# Side-chain changes in a minibinder against an MmcQ/YjbR family protein

The target is an MmcQ/YjbR family DNA-binding protein from Alteromonadales.

Target sequence: MQKSAIIREQVLAYLAAKPGAQESFPFDTTTSVLKVGNKMFALLGYHNDSVMLNLKCPPDEVSWLCDTYSYITPGYHMNKKHWISIYFEWPDSPPDEYSLVHDLIDKSYHLIVSKLARATKEQVLKLQST

Starting binder sequence: MSFEEVAEKLTDEELEILIEGYKLYIRFLKGEKIEDEEFDDSSNKLAEVLKKHGIILSRYQGAYNYKGKIKVFEKLIETIEEVLEERRKR

The predicted pose of the binder on its target:
Amino acid sequence: MQKSAIIREQVLAYLAAKPGAQESFPFDTTTSVLKVGNKMFALLGYHNDSVMLNLKCPPDEVSWLCDTYSYITPGYHMNKKHWISIYFEWPDSPPDEYSLVHDLIDKSYHLIVSKLARATKEQVLKLQST
Amino acid sequence: MSFEEVAEKLTDEELEILIEGYKLYIRFLKGEKIEDEEFDDSSNKLAEVLKKHGIILSRYQGAYNYKGKIKVFEKLIETIEEVLEERRKR
């Protein structure tokens, strides 16, 4: 419970920092929906008291991720061909440095941005400039 | 203010958006497949109605687990349907 709240806060901070990211709670107060250009790139909530993160994933990467990492499954609530679920459960949680989790978040975000309508995509890419 | 009193302030169209969004969320909680466009469209519409009217969902939610949430949202849908039904009696 206390550990899960810390994990959720850390993951949310990374999600919310993506340029143009908007957090909302369209359904309930424990399920964050992260959108860019009105399209979801992440859903962060709980499943069986564990933090659950849903991300969009290239279809050709879904099976090997699920085969390689015990804490990754095909998307529980979404199209299993294009979504994965990451569970932060003891003992099979992602490593604390979260380098893989951050990489998968970045891939989901960029995949969704790539699918945005031209005008919206240009606005978002402008926010990414350094 | 009760959820029924909040619902009475919404248009029929806005009430149908709430029903659609809450039915989708019940499917989500049950682990049913939801297509990306369906999720995006419904959650966008629902978020706009909630924002427009300043609706604070935490007042009407009392459950953390999925089973309890399903029961809560089923009751919210029932309340909305009662409001719509009463409007048809004019």

All structures and effects on binding described here are predicted by computation, and none has been measured.

## Round 1: L46->E and L50->A

Changing L46->E and L50->A in the starting binder, the first incumbent, gives a predicted loss. In helix 3, binder L46 rests on target P26 and F27, and binder L50 on target P26. Neither replacement keeps a steady contact, suggesting that this nonpolar patch is poorly served by a charged glutamate, a short alanine, or both.

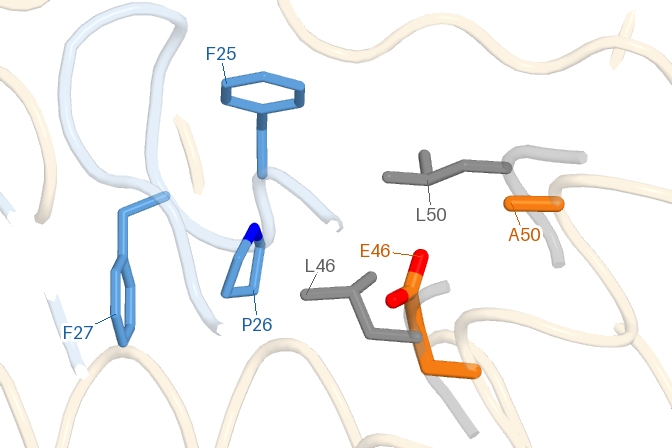
L46->E and L50->A, with old side chains in gray, new ones in orange and target F25, P26 and F27 in blue. Only one of the repeated predictions is pictured each time, with dashes for its possible hydrogen bonds; a bond that most other predictions lack is treated as absent in the text.

## Round 2: Y25->F and Y66->P

Y25->F with Y66->P also brings a predicted loss. In helix 2, phenylalanine still lies against target F27 and D28 but lacks the hydroxyl that hydrogen-bonds to target D28 and T31. In helix 4, proline gives up the tyrosine's packing against target H47 and H77 and its hydrogen bonds to target H77 and the Y46 backbone. Either change could be responsible.

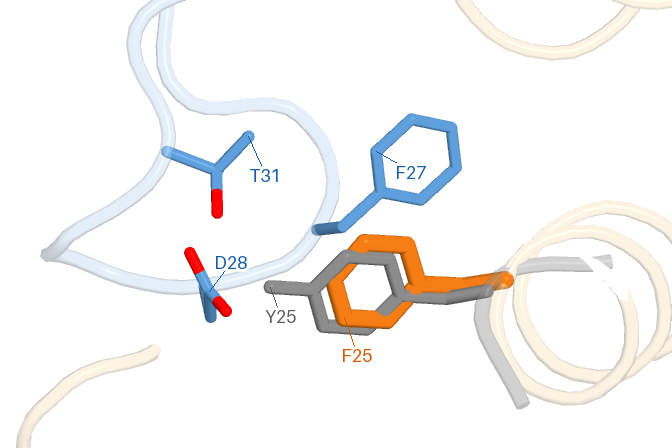
Y25->F beside target F27, D28 and T31.

## Round 3: L46->A and Y66->P

The outcome of L46->A with Y66->P is a predicted loss. Alanine only grazes target P26 and no longer reaches F27, while proline again loses hold of target Y46, H47 and H77. Proline, which fits poorly in most helices, is a plausible shared cause with round 2, but neither round isolates it.

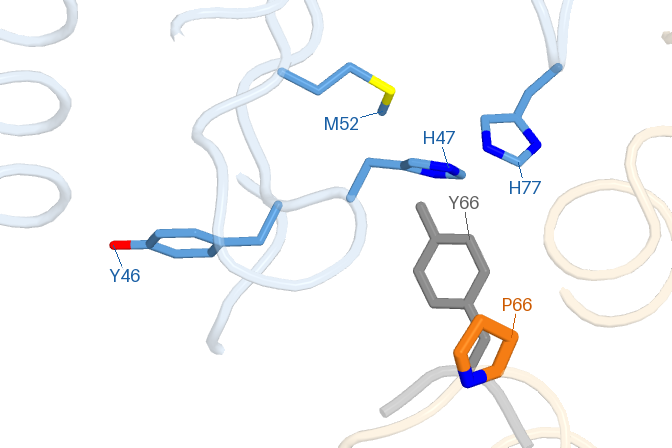
Y66->P near target Y46, H47, M52 and H77.

## Round 4: D40->T and L50->I

D40->T and L50->I, both in helix 3, produce a large predicted loss. Binder D40 lies against target K39 and hydrogen-bonds to target K35 and the M40 backbone, whereas threonine only brushes these residues. Isoleucine preserves the contact with target P26, so removal of the aspartate is the likelier cause.

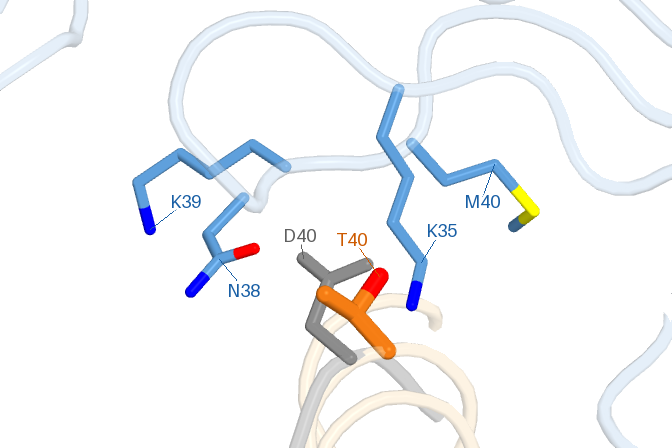
D40->T among target K35, N38, K39 and M40.

## Round 5: F39->M and L50->A

A predicted loss follows from F39->M and L50->A. Binder F39, in helix 3, sits in a hydrophobic cluster of target F27, V33, M40, L43 and M78, and the slimmer methionine misses V33 and L43. Alanine again falls short of target P26. Reduced nonpolar packing at either site could explain the result.

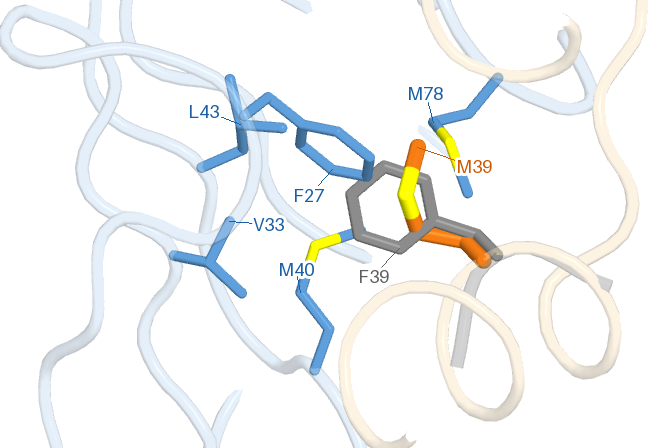
F39->M with target F27, V33, M40, L43 and M78.

## Round 6: D36->L and L50->Y

Combining D36->L with L50->Y leads to a large predicted loss. Binder D36, in helix 3, forms a salt bridge with target K56 and a hydrogen bond with target W83. Leucine touches target M40 and W83 but can make neither polar interaction. The new tyrosine keeps contact with target P26 and adds a hydrogen bond to its backbone, which points to the missing carboxylate as the greater cost.

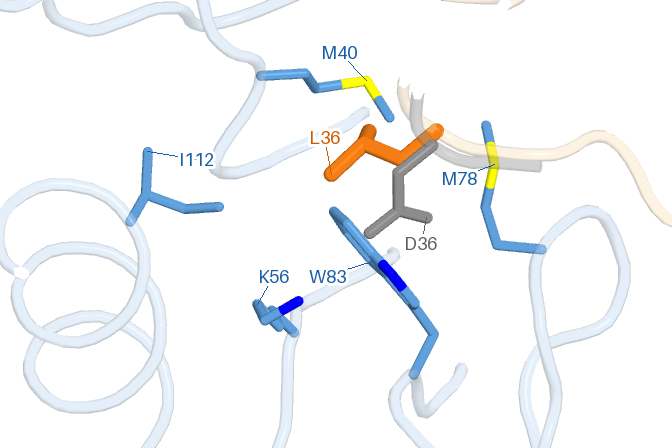
D36->L near target M40, K56, M78 and W83.

## Round 7: K30->Y and N44->Y

K30->Y and N44->Y give a large predicted loss. In the incumbent, binder K30 in helix 2 only skims target Y76, while binder N44 in helix 3 hydrogen-bonds to target K35 and the N38 backbone. The variant cannot be placed reliably on the target, so its contacts are unknown. A bulky ring may not fit where the small asparagine sits.

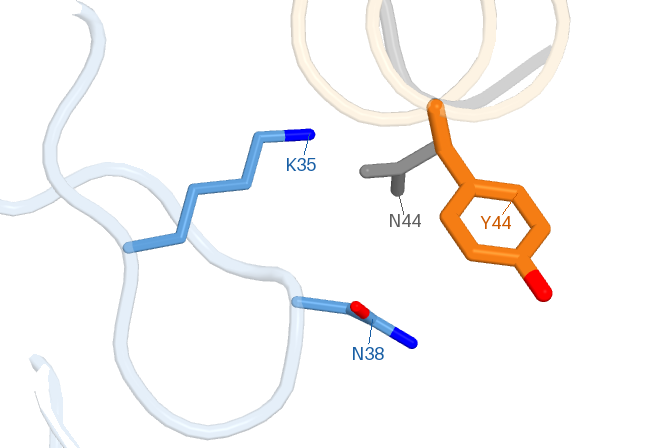
N44->Y with target K35 and N38.

## Round 8: F28->M and R59->M

F28->M and R59->M give a predicted gain, and the variant becomes the incumbent. Binder M28, in helix 2, retains the packing and backbone hydrogen bond with target H77 but leaves target L43. Nearby, binder K33 shifts from target N79 to hydrogen-bond with the backbone of target G75 and Y76. Binder loop position 59 has no steady contact before or after. The shift may help, but the contacts do not show which change matters.

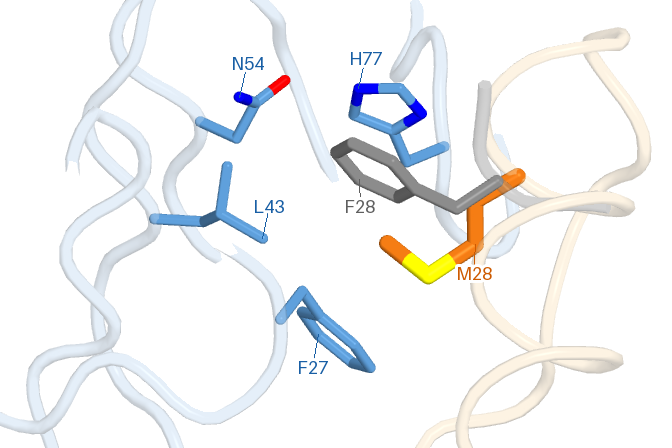
F28->M beside target F27, L43, N54 and H77.

## Round 9: K33->R and S58->T

The loop changes K33->R and S58->T yield a predicted gain, and both are carried forward. Arginine keeps the hydrogen bond to the target G75 backbone and trades target Y76 for packing against H77, M78 and K80. Threonine makes a glancing contact with target T29. The broader reach of arginine may contribute, although its effect is not isolated.

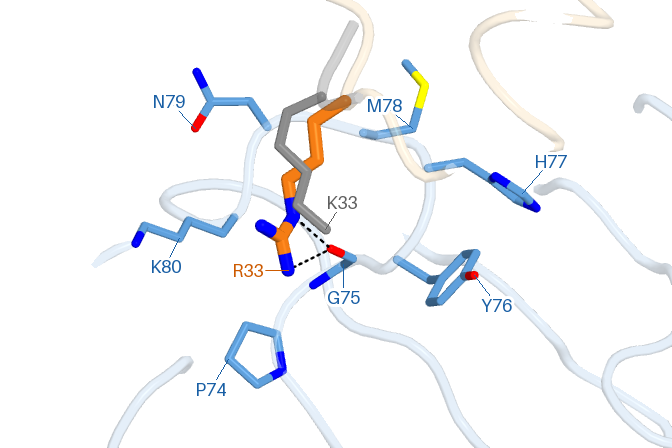
K33->R along the target loop from P74 to K80.

## Round 10: K9->L and L57->I

With K9->L and L57->I comes a predicted gain and a new incumbent. Binder position 9, in helix 1, stays off the interface. Binder loop residue I57, like the leucine before it, lies against target D28 and shares a backbone hydrogen bond with target T29.

The new contacts appear elsewhere: the backbone of binder M59 bonds to target T29, binder Q61 meets target Y46, and binder F73 meets target D28. The benefit may therefore be indirect, through a better-seated loop and helix 4.

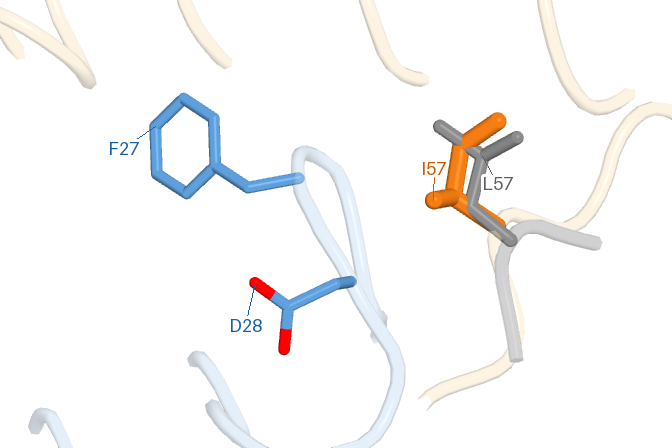
L57->I next to target F27 and D28.

## Round 11: Y22->W and R33->K

Y22->W with R33->K is predicted to be about neutral, so the incumbent stands. Tryptophan, in helix 2, adds a hydrogen bond to the target P26 backbone. Lysine returns to target G75 and Y76, giving up the arginine's wider packing. The effects may cancel, or lysine may serve about as well as arginine.

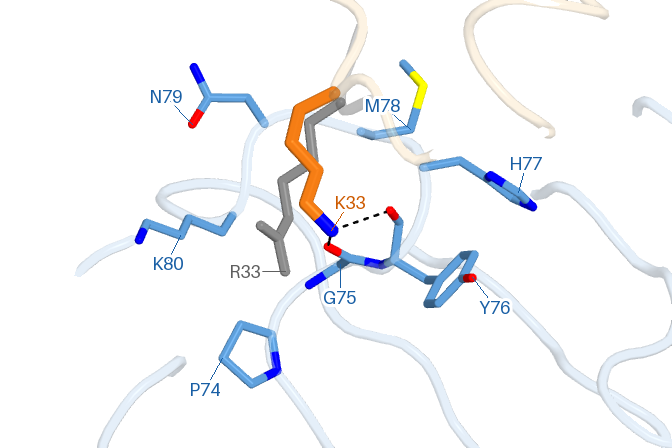
R33->K along target residues P74 to K80.

## Round 12: E32->S and Y66->I

E32->S and Y66->I result in a predicted loss. Binder loop position 32 has only marginal contact with target Y76 and H77 either way. Isoleucine, however, loses all the tyrosine's interactions with target Y46, H47, Y76 and H77. Together with the proline variants, this suggests that the tyrosine side chain itself matters, beyond any strain proline places on the helix.

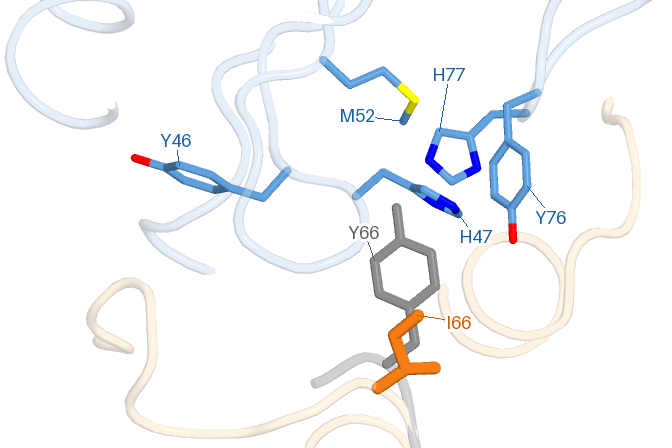
Y66->I near target Y46, H47, Y76 and H77.

## Round 13: R33->M and L50->Y

Pairing R33->M with L50->Y causes a predicted loss. Methionine lies along target M78, N79 and K80 but drops the hydrogen bond to target G75. Tyrosine again bonds to the target P26 backbone, yet binder I57 loses target D28 and T29, and binder M59 loses target D28. The larger ring may displace that binder loop, although round 6 shows no such effect in the starting design.

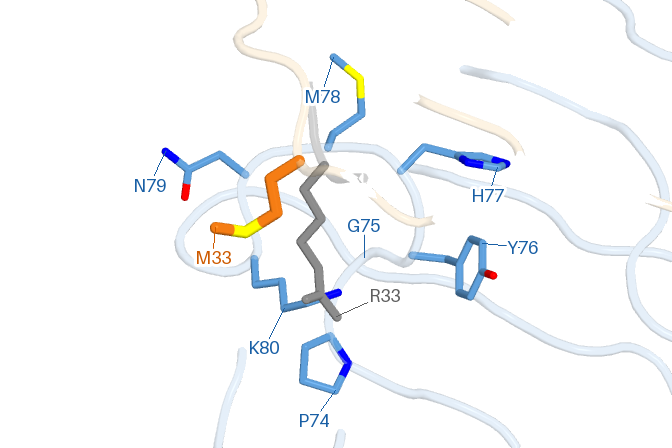
R33->M against the target stretch from P74 to K80.

## Round 14: D36->N and F39->Y

For D36->N with F39->Y, the predicted loss is large. No dependable bound arrangement emerges, so any explanation rests on the incumbent's contacts. Asparagine lacks the charge for a salt bridge with target K56, and tyrosine would bring a hydroxyl into the hydrophobic cluster around target V33 and L43. Both changes largely preserve shape, which suggests that at least one site is strict about chemistry.

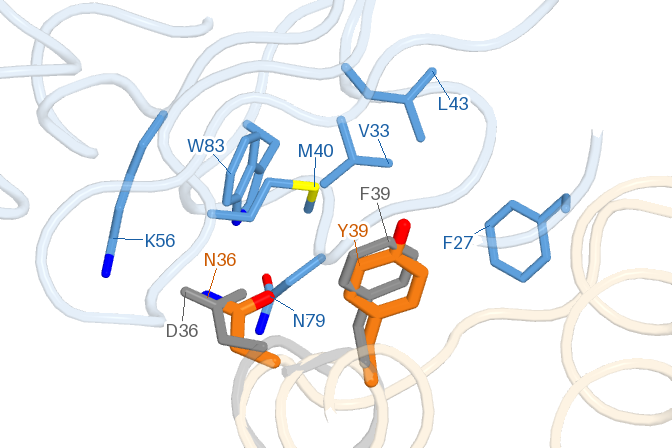
F39->Y and D36->N with target F27, V33, M40, L43, K56 and W83.

## Round 15: R33->H and Y66->W

R33->H and Y66->W register a predicted loss. Histidine only grazes target N79, losing the arginine's hydrogen bond to target G75 and its packing along that loop. Tryptophan keeps just a faint contact with target Y76. In this model, an aromatic ring alone does not reproduce the interactions of binder Y66.

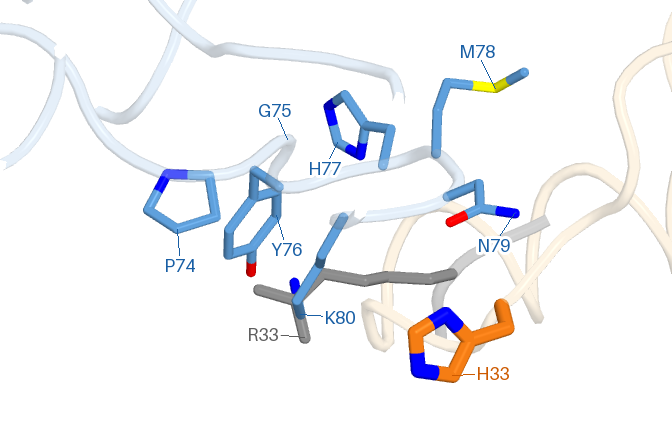
R33->H beside target residues P74 through K80.

## Round 16: Y25->N and D40->M

A large predicted loss accompanies Y25->N and D40->M. The variant's position on the target is too uncertain to assign contacts. Asparagine is probably too short to reach target F27, D28 and T31 as the tyrosine does, and methionine cannot replace the aspartate's hydrogen bond to the target M40 backbone. The result agrees with round 4, which also removes binder D40.

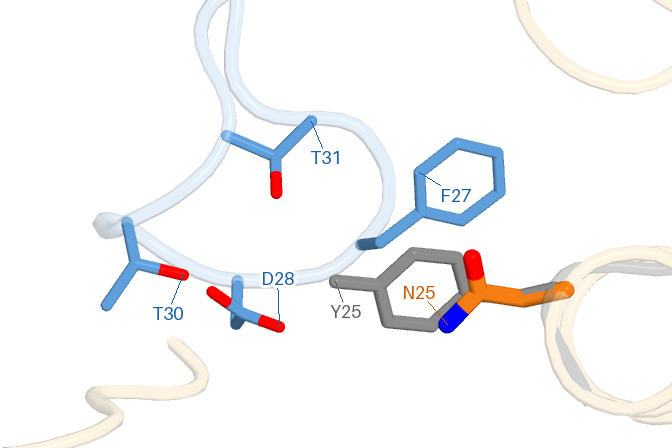
Y25->N, with the variant laid onto the incumbent's pose, near target F27, D28, T30 and T31.

## Round 17: E35->K and Y60->F

The loop changes E35->K and Y60->F amount to a predicted loss. Binder E35 touches and hydrogen-bonds to target N79, whereas lysine merely brushes target M78. Phenylalanine gives up only a faint contact with target T30, so replacing the glutamate seems the more probable cause.

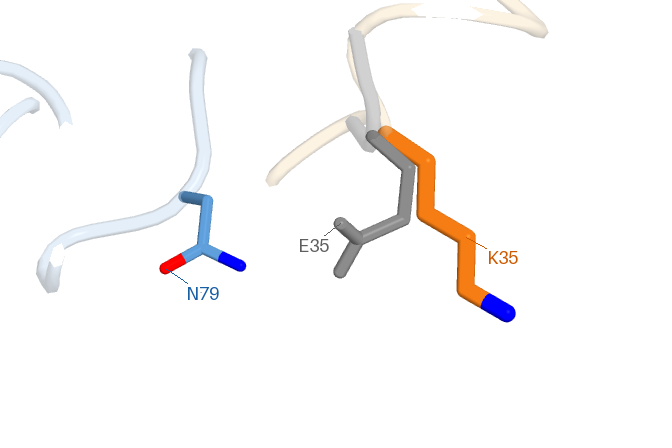
E35->K next to target N79.

## The final design

The incumbent from round 10 is the best design overall, with a large predicted gain over the start and a confidently modelled interface. It carries K9->L, F28->M, K33->R, L57->I, S58->T and R59->M.

Final binder sequence: MSFEEVAELLTDEELEILIEGYKLYIRMLKGERIEDEEFDDSSNKLAEVLKKHGIIITMYQGAYNYKGKIKVFEKLIETIEEVLEERRKR

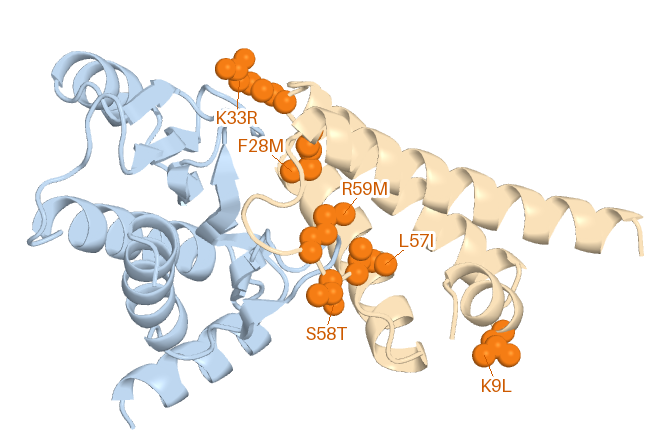
The whole final complex, with the target in pale blue, the binder in pale orange and side chains that differ from the start as orange spheres.

## What this target wants from a binder

Because the changes come in pairs, preferences at single positions are inferences. The predictions favor a binder whose helix 3 combines hydrophobic packing with precise polar contacts. Binder F39 fills the cluster of target F27, V33, M40, L43 and M78, while leucines at binder positions 46 and 50 cover the patch around target P26. Short polar side chains surround this core: binder D36 for target K56 and W83, binder D40 for the target M40 backbone, and binder N44 for target K35 and N38. Every large predicted loss includes a change at binder position 36, 40 or 44.

On the flanks, the predictions favor tyrosines that both pack and hydrogen-bond, with binder Y25 at target F27, D28 and T31, and binder Y66 at target Y46, H47 and H77. The target loop from G75 to K80 appears best met by binder M28, E35 and a long basic residue at position 33. The predicted gains all leave helix 3 and these tyrosines intact, and each includes a change in binder loop residues 57 to 59, beside target D28 and T29.

The predictions argue against removing the charges of binder D36 and D40, adding bulk at binder position 44, reversing the charge of binder E35, replacing either flanking tyrosine, or making the hydrophobic contact residues of helix 3 smaller or more polar.